Mutating a minibinder against a Brevundimonas Ada metal-binding domain-containing protein

The starting design is a 78-residue minibinder that lays its second and third helices against a largely helical surface of its target, an Ada metal-binding domain-containing protein from Brevundimonas. All structures and binding effects described here are computed, not measured.

Target sequence, possibly one domain of the protein: MDQVTRLFNAASDMNLRGRRLAQLMRRDPSAEGQFWYSVITTGVYCRPTCPARHALPENIRLHDTLAEARGTGFRPCRRCDPEGASLAEKHDVLIQTACEMLRTEGRAPSSQQVASAVGLSRSHFHKLFRQTTGTTPSAYARSARATAPRSRPLAVRRSFDQVQDIRIMGGGDIGM

Starting design: SLISEFLQAIDNIKNPEIREILREFLQAFIENFEKGDEDIERGFRIFFIKDIFDALRSVLDEEDLKIFEEIFEEFKRQ

The predicted pose of the binder on its target:
């Protein structure tokens, strides 16, 4: 029993590591933020989606966290900038900002106004918003205003002016 | 190939629960590599040399482990 349990746990861990190796070889976008890797021959650590030519697998080390990758003492890869926000993280911030704007009291801004505020074209914003939230910006805004008041006080709210200070990545890097 | 030798070695393990776990592991490992992944055999060799064999050493008795030791030494030399 203890032997069987130990083997099952080791196999599960090795399957995770095998999946991560396969994801990194394909530069699978779903791996972003889930793990990092380092290359012992060049002394760099990278995102799993790094565009640089892959080292041979025997020279790759997988890391569960960015802190572990940094802990190798290697330098961050200049091609993928593993210390910077990933594209997915940047998209999530933009969509979170958009959701806050659509929930403002009073007259909510149009989808065009929200897209402009987060630095995207309207069509790109609609696509990204649907991919992230599963609904359209207009449907989201209607749902947020039609919801019965929360049991919590309405003392905490955000104004449109407060969300304008959020850094917005330019449209050129978002992919289209 | 290393994967086929690993499969054959699994068949010689006495404990049926251990055999099943190892077969499921190998199937899941292979399924992680999609059509067009050219390095599945190389990837499995890396994991076998670094991780799989150490895990097996921790759980298998000496008789069963000996089968995998021979595979390990063969592929380490390559």
């Amino acid at each position: 029993m203890d032997q069987v349990t130990r083997l099952f746990n080791a196999a599960s861990d090795m399957n995770l590591r095998g999946r991560r190796l396969a994801q990194l070889m394909r530069r699978d976008p779903s791996a972003e933020g889930q793990f990092w890797y380092s290359v012992i021959t060049t002394g760099v650590y990278c995102r799993p989606t790094c565009p640089a030519r892959h080292a041979l697998p025997e020279n790759i080390r997988l890391h569960d966290t960015l802190a572990e990758a940094r802990g190798t003492g290697f330098r961050p890869c200049r091609r993928c900038d593993p210390e910077g926000a990933s594209l997915a993280e940047k998209h999530d911030v933009l969509i979170q900002t958009a959701c806050e704007m659509l929930r403002t009291e009073g007259r909510a801004p149009s989808s065009q106004q929200v897209a402009s505020a987060v630095g995207l074209s309207r069509s790109h914003f609609h696509k990204l918003f649907r991919q992230t939230t599963g609904t359209t910006p207009s449907a989201y805004a209607r749902s947020a205003r039609a919801t019965a008041p929360r049991s919590r006080p309405l003392a905490v709210r955000r104004s449109f002016d407060q969300v304008q200070d959020i850094r917005i990545m330019g449209g050129g890097d978002i992919g289209m | 190939s290393l994967i086929s030798e690993f499969l054959q070695a699994i068949d010689n393990i006495k404990n049926p629960e251990i055999r099943e776990i190892l077969r499921e592991f190998l199937q899941a490992f292979i399924e992680n590599f999609e059509k067009g992944d050219e390095d599945i055999e190389r990837g499995f060799r890396i994991f076998f040399i670094k991780d799989i064999f150490d895990a097996l050493r921790s759980v298998l008795d000496e008789e069963d482990l000996k089968i995998f030791e021979e595979i390990f030494e063969e592929f380490k030399r390559q």

Along binder helix 2, I18, I21 and L22 gather around target L7, F25 covers target A11, M14 and N15, and N32 meets target G18 and R19. From helix 3, binder F47 rests on target R17 and L21, while binder D51 and R42 form salt bridges with target R17 and E58, respectively. Mutations always refer to the binder, and each design is built on and compared with the running best.

What does G36D+A55T do to the starting design?

Result: The pair is predicted to stabilize the complex and becomes the running best. In helix 3, T55 keeps alanine's contact with target M14 while adding a methyl and a hydroxyl group. Loop position 36 has no lasting target contact before or after. Binder I18 gains target V4 and binder L60 gains target Q3, although binder F25 loses target A11. A small adjustment in fit may be responsible, but neither mutation can be credited alone.

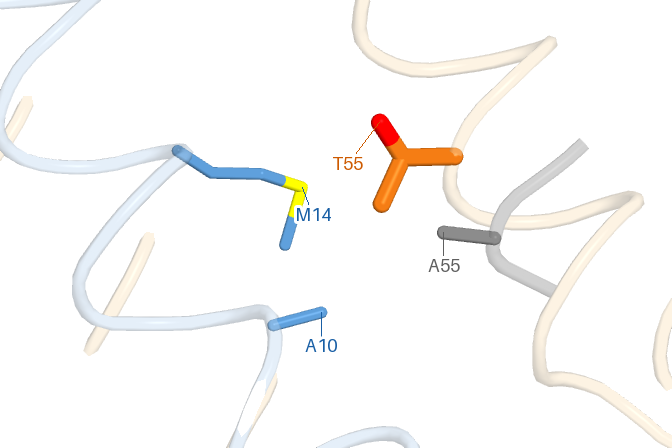
A55T is shown with the old side chain in gray, the new one in orange, and target A10 and M14 in blue. Here and below, any dashes link polar atoms that lie close in one sampled model; the discussion ignores those that don't recur across predictions.

How does N32E+F33V+E34M+V59Y fare?

Result: Predicted affinity is lower. E32 gains a salt bridge with target R19 but loses a backbone hydrogen bond to target R26. The smaller V33 meets target G18 and R19, where phenylalanine reaches A22 and M25. Y59 still lies against target R6 and L7, and M34 finds no partner. The new charge pair may not repay the lost contacts, which include those of binder I18 with target Q3 and V4.

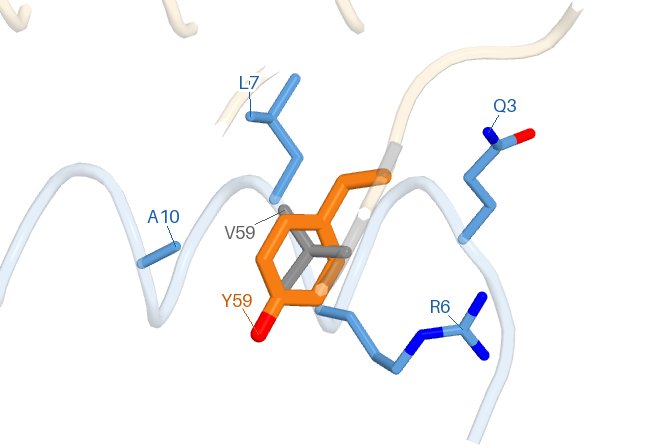
V59Y is shown with target Q3, R6, L7 and A10.

What follows from E34F+D39L+R42N+L60E?

Result: This design scores far below the running best and cannot be placed reliably on the target, so only the old contacts offer clues. R42 lies against target M25 and L60 against target Q3, whereas E34 and D39 only graze the surface. Shortening the arginine or putting a charge in place of the leucine could remove useful packing.

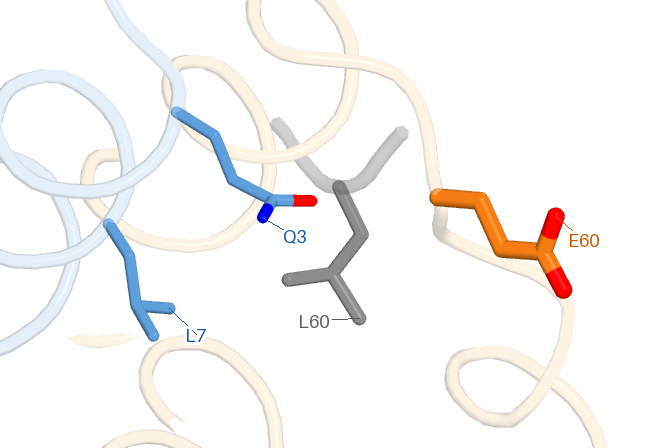
L60E, laid onto the earlier design's pose, is shown with target Q3 and L7.

Where does N15K+F29W+E34K+F47L stand?

Result: It is predicted to destabilize the complex greatly, leaving the binding arrangement uncertain. Beforehand, binder N15 and E34 are marginal, F29 sits on target G18, and F47 spans target M14, R17, G18 and L21. Glycine lets a ring approach the helix closely, and tryptophan may be too large for that fit. Leucine also offers less surface at 47, but the effects cannot be separated.

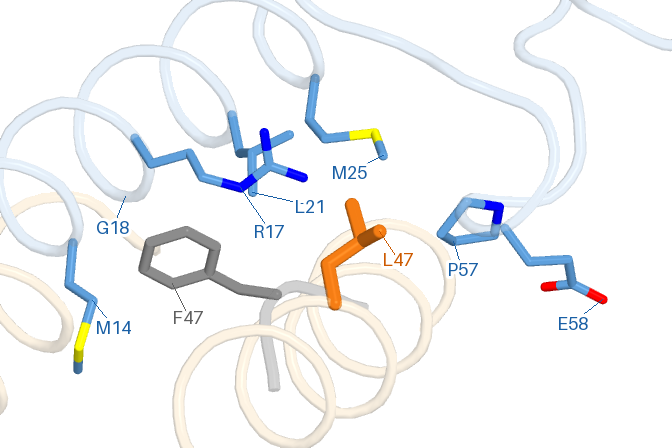
F47L is shown among target residues including M14, R17, G18 and L21.

What is the effect of F33L+E34M+I46M+L60Y?

Result: Predicted affinity is far lower, and no dependable model of the complex emerges. Apart from the peripheral E34, each replaced residue has a packing role: F33 on target A22 and M25, I46 on target L21 and P57, and L60 on target Q3. The replacements remain largely hydrophobic, which suggests a problem of shape.

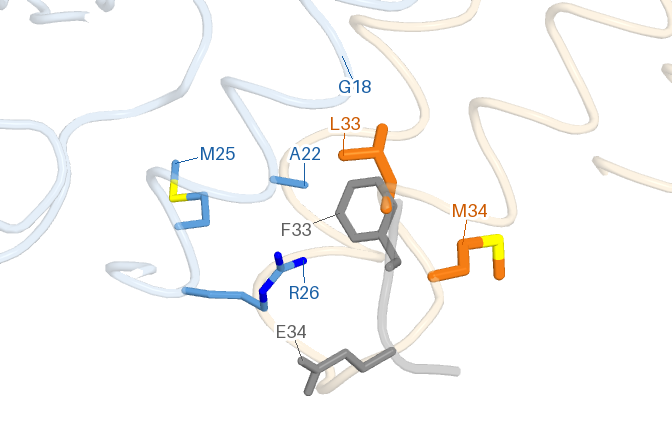
F33L+E34M is shown with target G18, A22, M25 and R26.

How does the complex respond to N15M+G43S+K50Q?

Result: The design scores far below the running best, with its position on the target unresolved. In the parent, K50 lies along target E58 and hydrogen-bonds to its backbone, which the shorter glutamine may not reach. G43 skims target L21 and M25, so serine could put a hydroxyl in nonpolar surroundings. Binder N15 only brushes target V4, making it a less obvious cause.

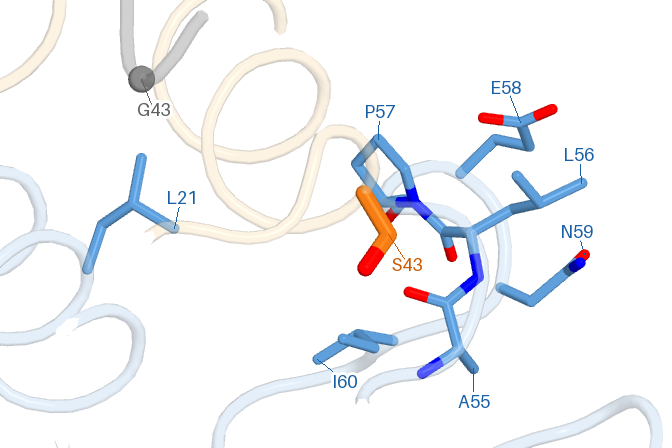
G43S, overlaid on the earlier design's pose, is shown with target L21 and the stretch from A55 to I60.

What happens with L22F+E34R+F47E+T55A?

Result: A large destabilization is predicted, with no trustworthy bound structure. L22F may crowd target L7, and E34R puts a positive charge near target R26. F47E replaces a ring lying on target M14 and L21 with a carboxylate, which is costly to bury. T55A reverses an earlier mutation beside target M14. Any of these could contribute.

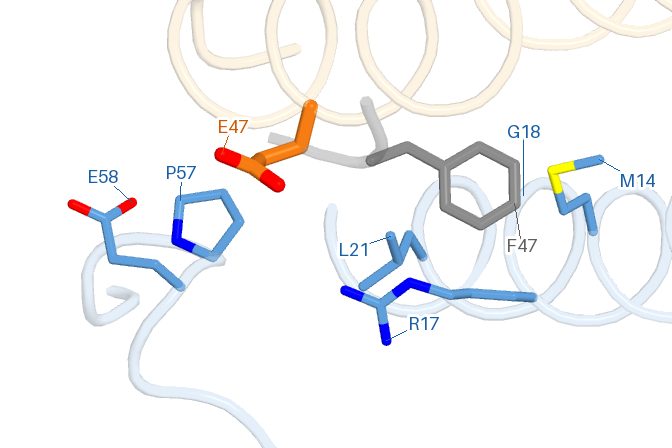
F47E is shown with target M14, R17, G18, L21, P57 and E58.

How does E34L+F47A+D61Q compare?

Result: Its predicted affinity is lower. A47 touches only target P57, giving up the ring's broad coverage of the target helix. In a binder loop, D61 has a salt bridge with target R6 and a backbone hydrogen bond to target Q3, and neutral Q61 keeps neither. L34 does not engage the target. These losses seem to outweigh gains that include a salt bridge from binder D37 to target R26.

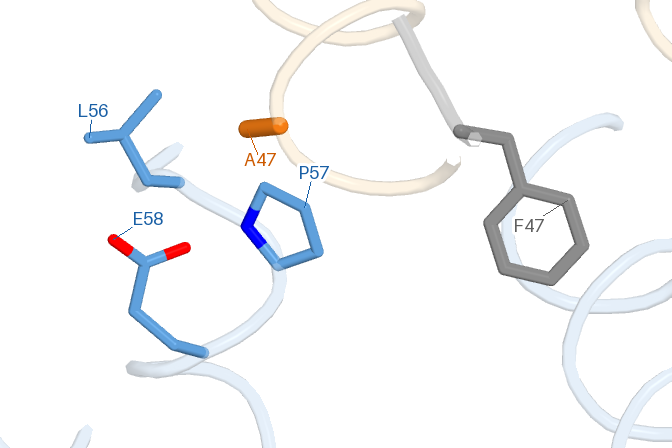
F47A is shown with target L56, P57 and E58, with the old binder laid onto the new pose.

What comes of F25M+A28N+D39L+F47K?

Result: This design scores above the running best and replaces it. N28 forms a hydrogen bond with target N15 that alanine's side chain cannot make. Binder M25 settles on target A11, and L39 skims target M25 and R26. K47 loses the ring's packing and sits near the like-charged target R17, which looks unfavorable. However, binder F48 now reaches target M14 and R17 and may compensate. A successful set need not be helpful in every part.

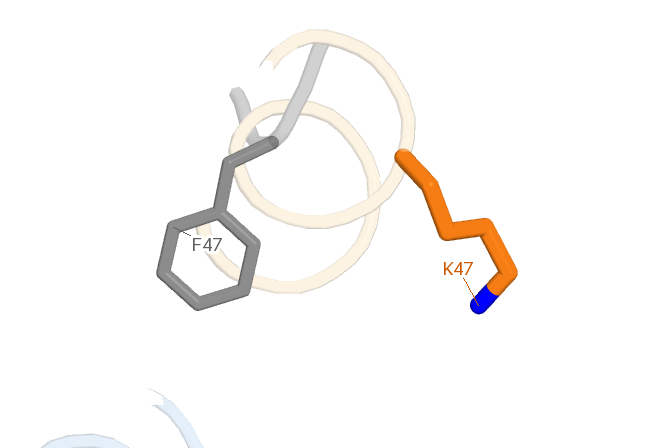
F47K is shown with the old binder laid onto the new pose and no target residue near enough to draw.

What does K35G+I46M do?

Result: Predicted affinity is essentially unchanged, and the running best stays. Neither loop position 35 nor helix position 46 holds a lasting target contact in this pose, before or after mutation, which fits the neutral outcome.

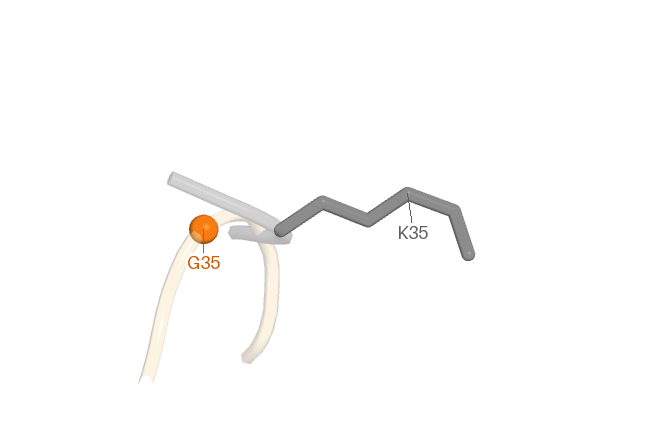
K35G is shown with no target residue close enough to draw.

How does E34P+I46M+E70G turn out?

Result: The set is predicted to stabilize the complex and is carried forward. E34 only grazes target R26, and none of the new residues contacts the target consistently, including G70 in helix 4. Proline might stiffen the loop, but the contacts do not explain the gain.

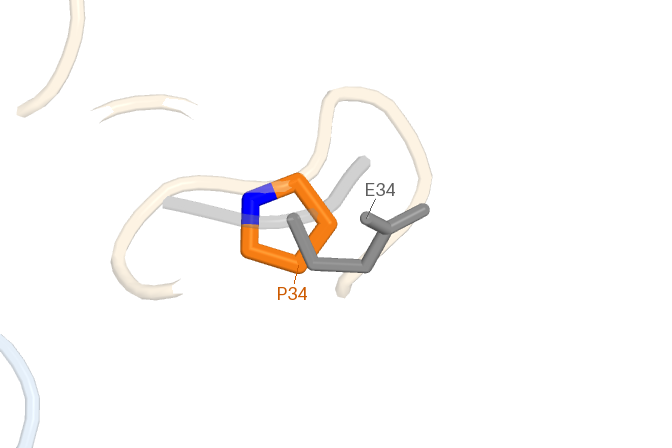
E34P is shown without target residues, as none lies close enough.

What is the outcome of F48L+L60Y+D64Y?

Result: Predicted affinity is far lower, and the binder has no reliable placement. In the running best, F48 covers target M14, R17, G18 and L21, the patch once held by F47. L60 rests on target Q3 and L7, and D64 hydrogen-bonds to target Q3. Shrinking the central side chain while adding bulky rings near the target's N-terminus may disturb both areas.

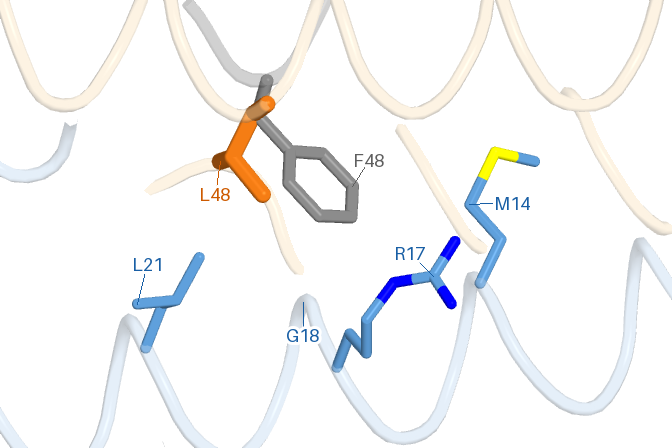
F48L is shown with target M14, R17, G18 and L21.

Where does I18V+N28R+L39K+I40Y land?

Result: It scores about level with the running best and is not kept. V18 retains target Q3 and L7 but loses V4, while R28 still meets target N15. K39 gives up leucine's contact with target R26. Y40 only brushes target M25 and H54, where isoleucine rests on A22 and M25. The contacts do not show why these losses cost so little.

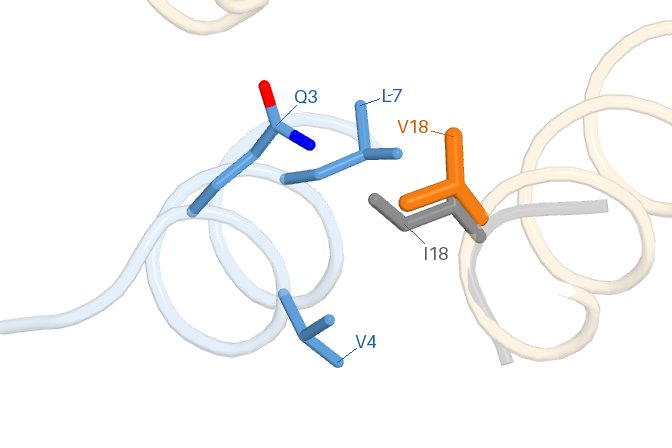
I18V is shown with target Q3, V4 and L7.

What does G43V+K47L+K50E+S58E bring?

Result: Predicted affinity is higher, and this becomes the running best. All four mutations lie in helix 3. L47 removes a positive charge beside target R17 and fits against target M14, R17 and L21, while V43 makes fuller contact with target P57. E50 and binder E58, at previously unengaged positions, form salt bridges with target R17 and R6, respectively.

The pose shifts, bringing binder F29 onto target M14 and G18 and binder L39 onto target M25, while N28 leaves target N15 and I18 leaves target Q3 and V4. Better charge matching and nonpolar packing probably act together. Leucine at 47 also appears in an earlier, much poorer design, so its value may depend on its companions and on what it replaces.

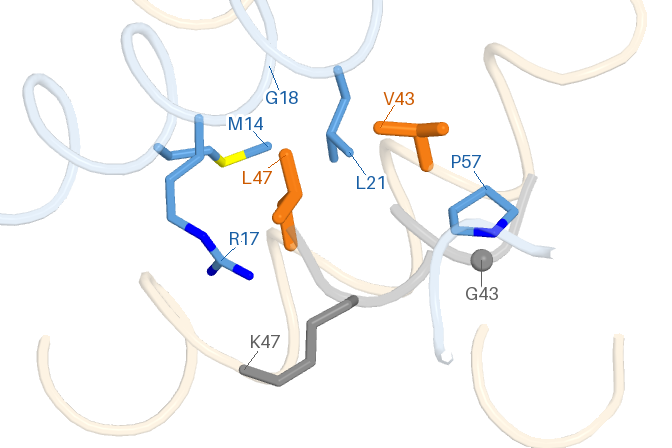
K47L+G43V is shown with target M14, R17, G18, L21 and P57, with the old binder laid onto the new pose.

How does N32Y+R42K+V43E+T55F perform?

Result: It scores far below the running best. The rings add contacts, Y32 with target N15 and G18, and F55 with target A10. Yet K42, though still positive, loses arginine's packing on target L56 and E58 and its salt bridge with the latter. E43 places a charge against nonpolar target P57. Binder E50 also loses its bridge to target R17, and binder L39 and F44 leave target M25 and M14. The extra bulk may pull helix 3 out of its fit.

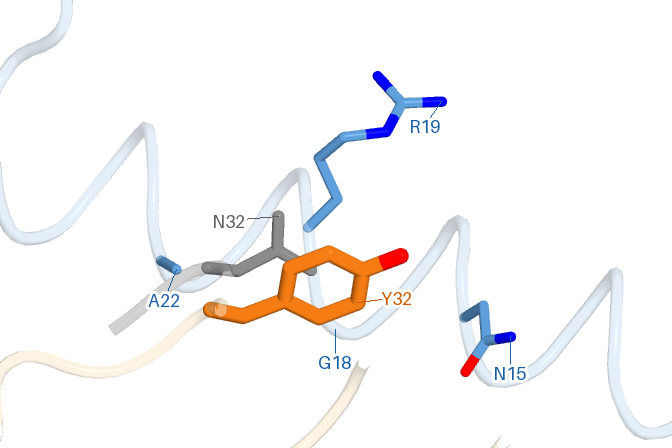
N32Y is shown with target N15, G18, R19 and A22.

The best design overall carries F25M+A28N+E34P+G36D+D39L+G43V+I46M+F47L+K50E+A55T+S58E+E70G relative to the start. Its predicted affinity is far higher than the starting design's, and its interface is modelled with confidence.

Final design: SLISEFLQAIDNIKNPEIREILREMLQNFIENFPKDDELIERVFRMLFIEDIFDTLREVLDEEDLKIFEGIFEEFKRQ

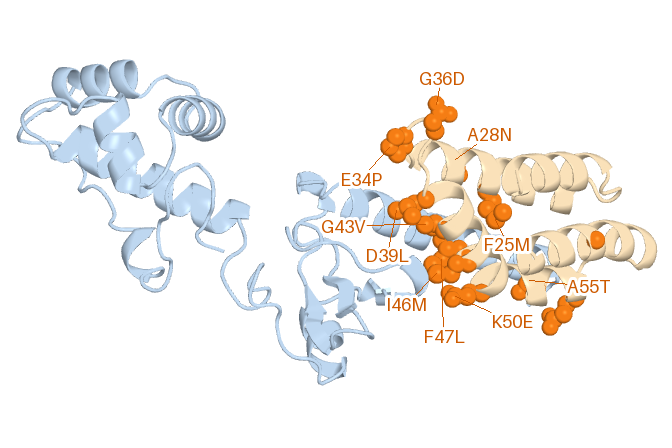
The whole final complex is shown with the target in pale blue, the binder in pale orange, and side chains that differ from the start as orange spheres.

The predictions favor a binder with a continuous nonpolar face along the target's helical surface. Binder I18, I21, L22 and L56 surround target L7, helped by the compact T55. Binder M25, F29, F44, L47 and I52 enclose target M14. Further along, binder F33 and L39 cover target A22 and M25, and binder V43 and M46 cover target P57. Around this face, the predictions favor complementary charges: acids at binder 50 and 51 for target R17, an acid at binder 58 for target R6, and arginine at binder 42 for target E58.

They disfavor designs that replace binder N32, F33, R42 or L60, put a polar side chain at 43, shrink F48, or introduce larger rings at 22, 29, 55 or 59. Because every design changes several residues, these cautions are inferences from combinations. Overall, the modelled complex responds best to closely fitting hydrophobic side chains bordered by matched charges.